Editing a helical minibinder against a Rhodococcus DUF6221 protein

The starting design is a 64-residue minibinder built around two helices, and the model cannot say with confidence how it sits on its target, a DUF6221 family protein from an unclassified Rhodococcus. Every structure and outcome here reflects a computed view of the interface, not a measurement at the bench.

Target sequence: MNITDFIEARLREDESIARQALHPDAKEPGVWMTEHHNSQYNDEPDRCHIAEDRKGHYWDVANEVYIPNAEHMARHDPARVLREVNAKRTTLTLLEHWPSWAVPGYDGNLPVRIALRHMAAVYADHPDYDPTWA

Starting binder: GFSKEEKAEAKARLIPIAIIENADEIAAVSDSGDPDAIPSLADRIAEQVKERFEKYLEKHEKKS

Each design is made from the best so far, the incumbent, and compared with it.

The binder with I45L and A46G, neighbours on its second helix, is a weaker predicted hit than the starting design. Neither has a reliable placement, so contacts cannot tell us why, although glycine generally makes a helix less stable.

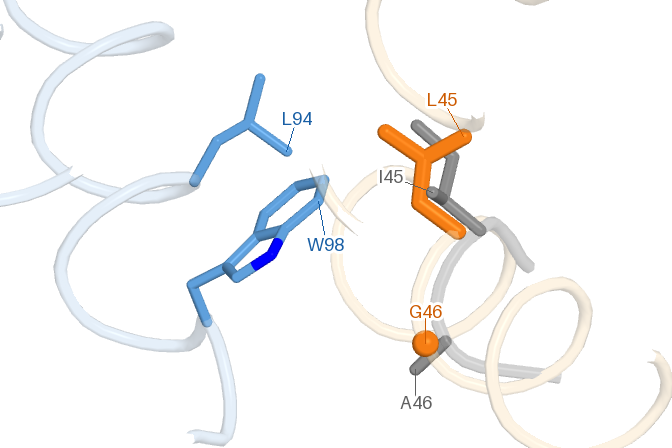
A46G and I45L near target Leu94 and Trp98, with the old binder laid onto the new pose, old side chains gray, new ones orange and target residues blue. These views use one predicted model apiece and draw its polar contacts as dashes; the discussion ignores those that don't recur across predictions.

For the variant with R13S on the first helix and A46N on the second, predicted affinity falls. The binder's position remains uncertain, and this pair alone cannot tell us which edit is responsible.

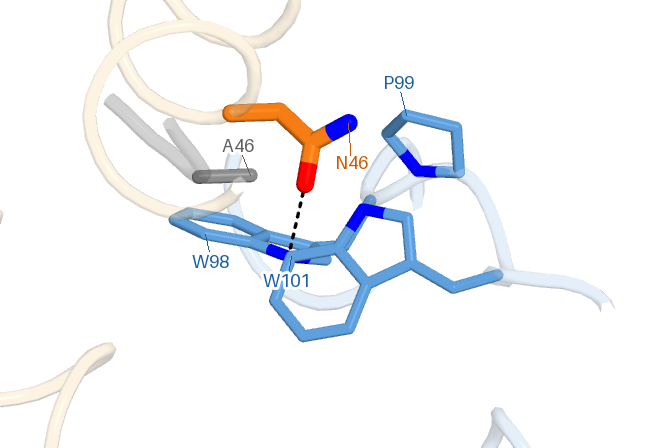
A46N beside target Trp98, Pro99 and Trp101.

P39L and A42K together weaken modelled binding. Both put longer side chains on the second helix, one greasy and one charged, but there is still no dependable interface to interpret.

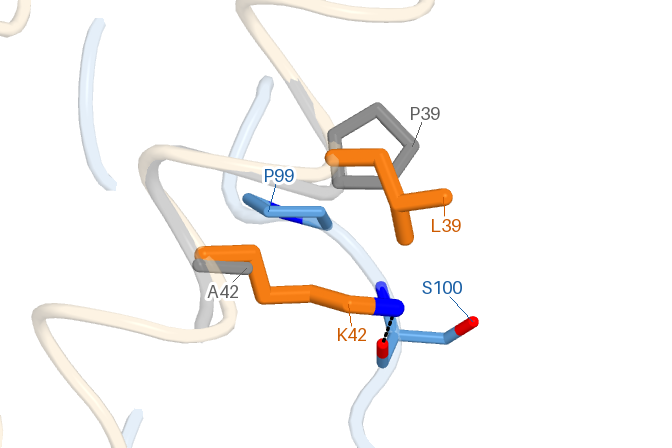
A42K and P39L near target Pro99 and Ser100, with the old binder laid onto the new pose.

The binder with A46M and E47M is also a weaker predicted hit. Two flexible, hydrophobic side chains on the second helix leave the docking unresolved, and the starting design remains the incumbent.

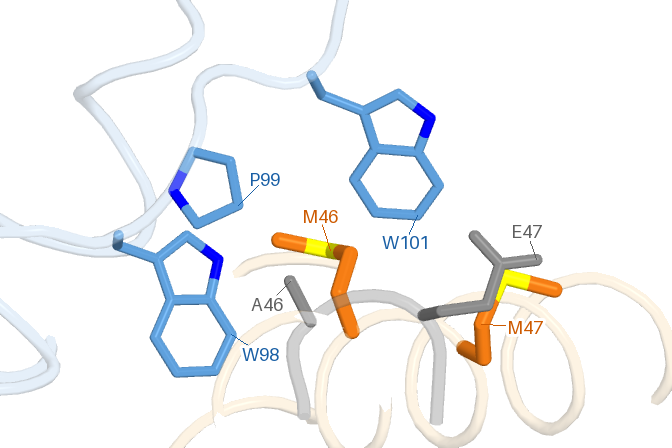
A46M and E47M with target Trp98, Pro99 and Trp101.

With I26V, on the first helix, predicted affinity rises. The binder now takes a definite position, with its Val26 against target Thr90 and Leu94. Valine keeps isoleucine's branched, hydrophobic character with one carbon fewer, so it may fit more easily against this target helix. This design becomes the incumbent.

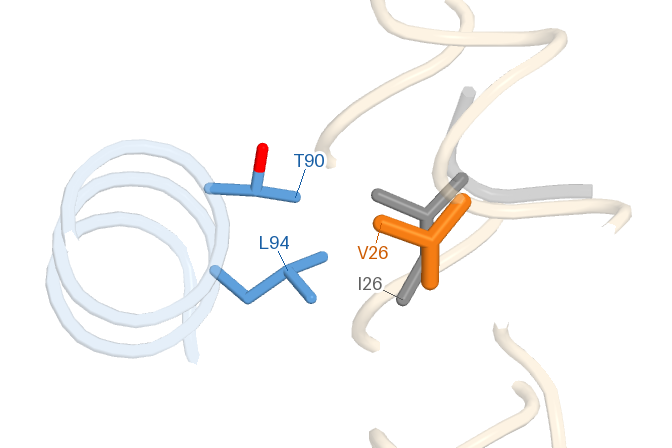
I26V beside target Thr90 and Leu94.

What D43N does to computed binding is weaken it. On the binder's second helix, Asp43 lies against target Trp101 and hydrogen-bonds to it. Asn43 keeps both interactions and also reaches target Pro99, so the contacts do not explain the loss. The negative charge may matter, and the aspartate stays.

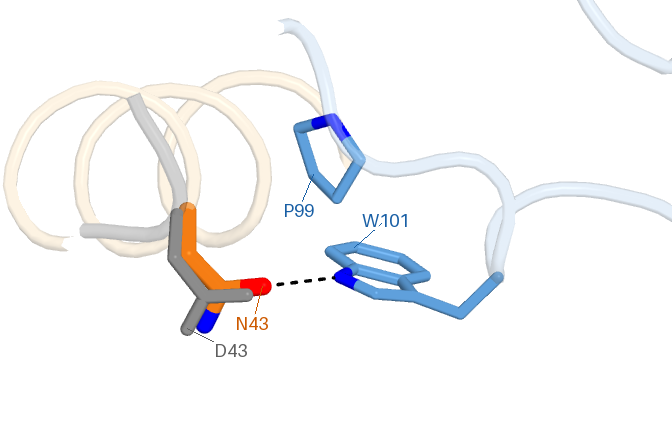
D43N with target Pro99 and Trp101.

The binder with V26S is a far weaker predicted hit than the incumbent. Valine's packing against target Thr90 and Leu94 gives way to a complex the model can no longer place reliably. In this background, the interface seems to depend on that hydrophobic contact.

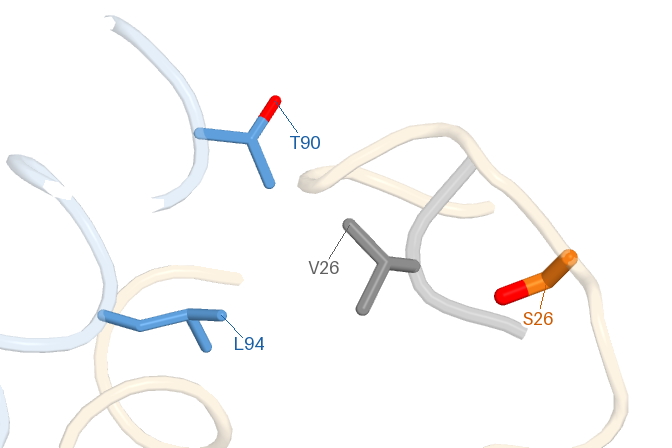
V26S near target Thr90 and Leu94, with the variant laid onto the earlier design's pose.

For R13S alone, predicted affinity falls sharply. Binder Arg13 has no consistent contact with the target, yet without it the docking becomes uncertain. It might support the binder's own fold or charge balance, but the contacts offer no explanation.

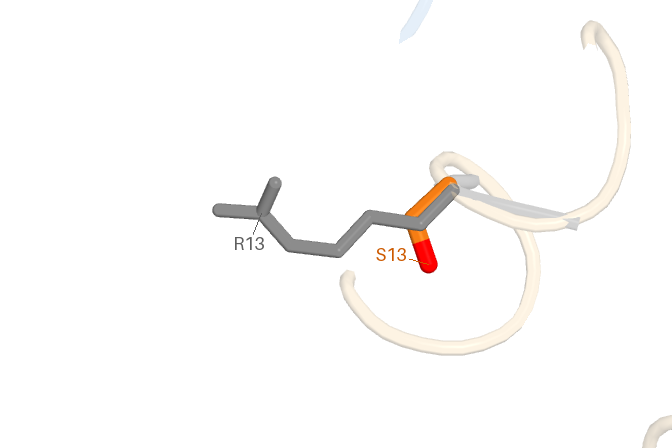
R13S, with no target residue close enough to be drawn.

I19V with A46G greatly weakens modelled binding. In the incumbent, binder Ile19 rests on target Thr91 and Leu94, and binder Ala46 nestles against the target loop at Trp98, Pro99 and Trp101. Trimming both leaves no trustworthy pose. Lost packing at either site, or a looser helix from glycine, could be the cause.

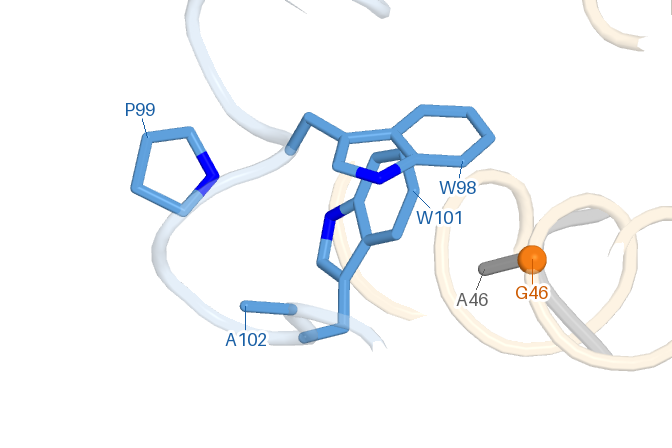
A46G with target Trp98, Pro99, Trp101 and Ala102.

The binder with P16L and S30V, both on the first helix, is a stronger predicted hit. Binder Pro16 has no lasting partner on the target, whereas Leu16 reaches target Ala115 and His118. Binder Ser30 grazes target Thr90, and Val30 grazes both Thr90 and Thr93, while binder Ile15 loses contact with target Leu95. New packing and the removal of a proline from a helix could both help, though the two edits cannot be separated. Both are carried forward.

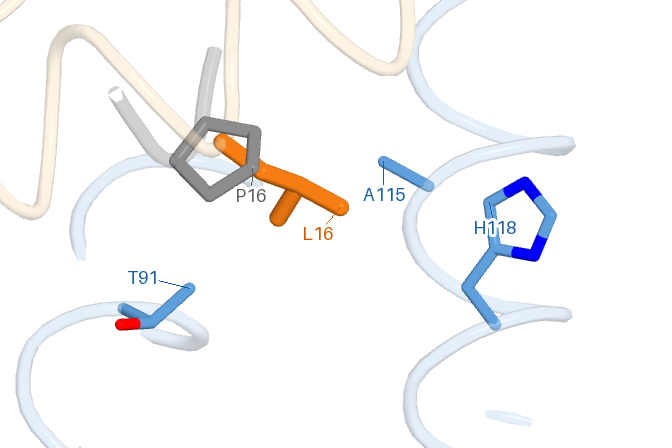
P16L with target Thr91, Ala115 and His118.

For the I45L and A46N variant, predicted affinity rises, and it becomes the incumbent. Binder Leu45 meets target Trp98, as isoleucine does. Binder Asn46 retains alanine's contacts with target Trp98, Pro99 and Trp101 and adds a hydrogen bond to Trp98, suggesting that a compact amide suits this loop. Binder Lys11, Val49 and Lys50 now gather around target Trp101. In exchange, binder Asp43 loses its hydrogen bond to that tryptophan, and binder Ala8 and Ala42 leave target Pro111 and His97, respectively.

Each of these edits appears in an earlier losing pair, I45L with A46G and A46N with R13S. Those partners, or the poorly docked background, may have hidden a benefit.

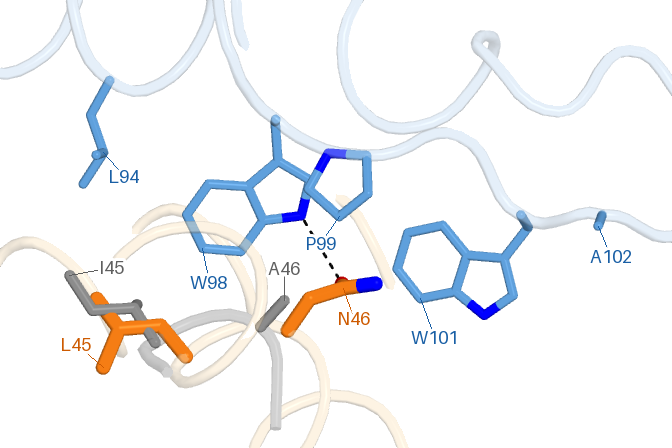
A46N and I45L with target Leu94, Trp98, Pro99, Trp101 and Ala102.

V26S, made on this incumbent, strengthens computed binding and is kept. Binder Val26 packs against target Thr90 and Leu94, while Ser26 only brushes them, so the contacts do not account for the gain. The same edit is very costly in the earlier background. Perhaps the intervening edits now hold the binder well enough that a small polar residue is comfortable here.

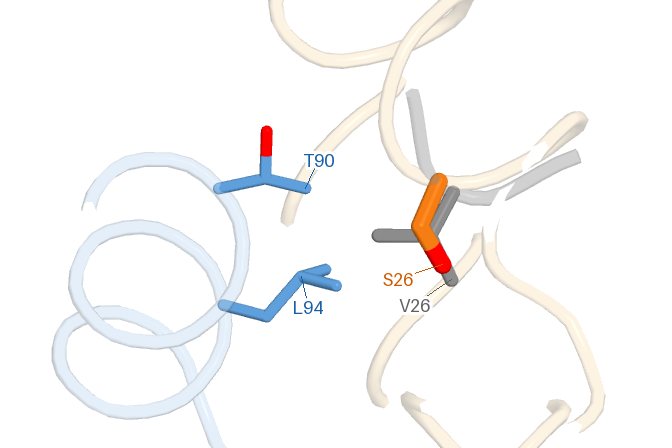
V26S beside target Thr90 and Leu94.

The binder with P39K and Y56H, both on the second helix, is a predicted hit comparable to the incumbent. Binder Pro39 sits against target His97, whereas Lys39 only skims His97 and Pro99. Binder Val30 gains contact with target Leu94, possibly compensating, and neither side chain at binder position 56 engages the target consistently. Neither edit is kept.

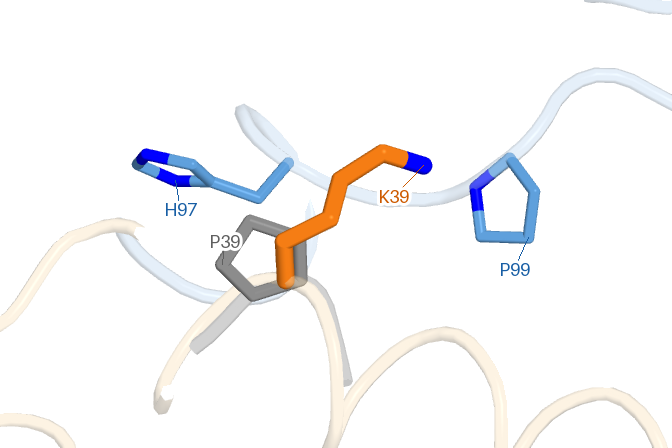
P39K near target His97 and Pro99.

With K4P and P35E, predicted affinity stays about level, and the incumbent stands. Early in the binder's first helix, Lys4 lightly touches target Gly105 and Tyr106, and Pro4 grazes only Tyr106. Binder position 35, in the connecting loop, has no regular target partner either way, so little changes at the interface.

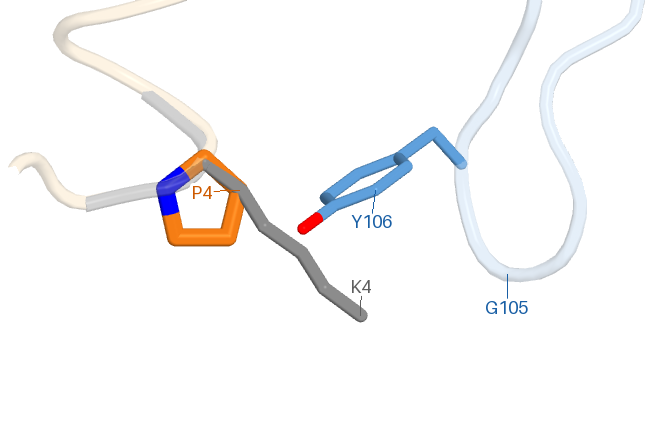
K4P near target Gly105 and Tyr106.

P35E alone leaves modelled binding essentially as it is and is not adopted. Neither proline nor glutamate holds a contact with the target, which fits a tolerant loop position.

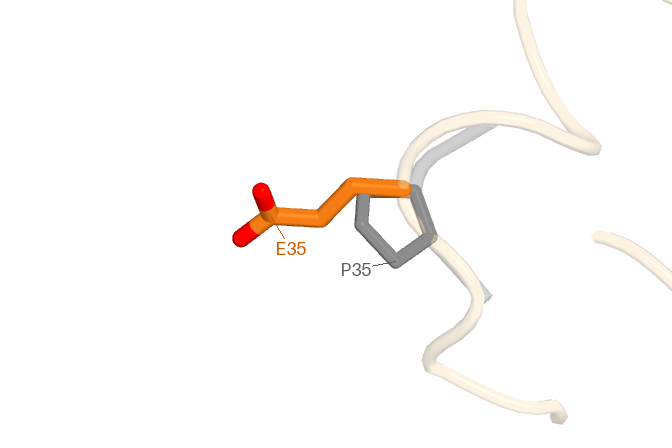
P35E, with no target residue near enough to be drawn.

The binder with A8Y and L16R, both on the first helix, is a weaker predicted hit. Binder Ala8 touches target Leu110, while Tyr8 spreads over target Tyr106, Asp107, Leu110 and Pro111 and hydrogen-bonds to the Asp107 backbone. Binder Arg16 keeps leucine's contact with target Ala115 but loses His118. A charge may suit that site poorly, or the tyrosine may be too bulky despite its added contacts. Both edits are dropped.

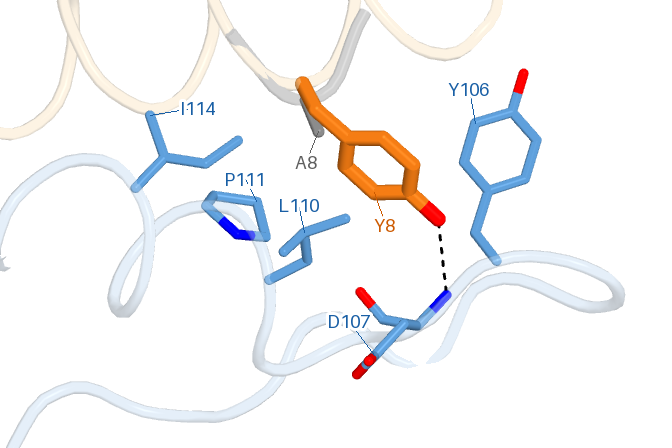
A8Y with target Tyr106, Asp107, Leu110, Pro111 and Ile114.

For the P39K and S64N variant, predicted affinity is roughly unchanged, so the incumbent stays. Binder Lys39 trades proline's packing on target His97 for glancing contacts with His97, Trp98 and Pro99. Binder Val30 again gains target Leu94, while binder Ile19 loses target Leu95. The binder's terminal residue makes no persistent contact as either serine or asparagine.

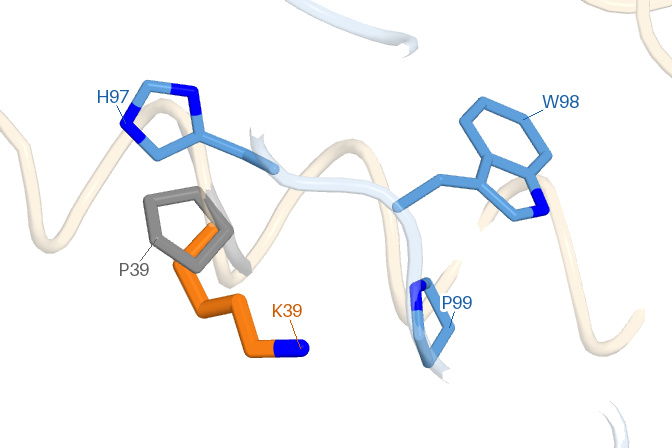
P39K near target His97, Trp98 and Pro99.

The best design overall carries P16L, I26S (by way of valine), S30V, I45L and A46N. It has a confidently modelled interface and is predicted to bind far better than the start.

Final binder: GFSKEEKAEAKARLILIAIIENADESAAVVDSGDPDAIPSLADRLNEQVKERFEKYLEKHEKKS

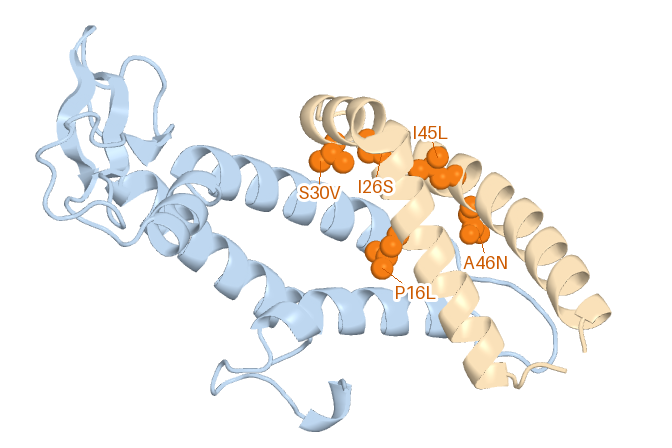
The whole final complex, with the target pale blue, the binder pale orange and side chains that differ from the start as orange spheres.

The predictions favor a largely hydrophobic binder face against the target's helices. On the binder's first helix, Ala8, Ala12, Ile15 and Leu16 cover the target surface from Leu110 to His118, and Glu9 hydrogen-bonds to target His118. Binder Ile19 spans target Thr91, Leu94, Leu95 and Trp98, while binder Val30, Ile38, Pro39 and Leu41 line the target stretch from Thr90 to His97.

At the target's tryptophan loop, they favor close packing with a compact hydrogen-bonding side chain. Binder Ala42 and Leu45 meet target Trp98, binder Lys11, Val49 and Lys50 surround target Trp101, and binder Asn46 hydrogen-bonds to both tryptophans.

They also favor keeping binder Arg13 and, on the evidence of an earlier background, Asp43. Binder position 26 prefers something smaller than isoleucine, with serine helping only after the other retained edits are in place. Glycine or methionine at 46, valine at 19, and tyrosine at 8 with arginine at 16 are best avoided, although each is judged only within a pair. The edits tried at binder positions 4, 35, 56 and 64 make little difference to predicted binding.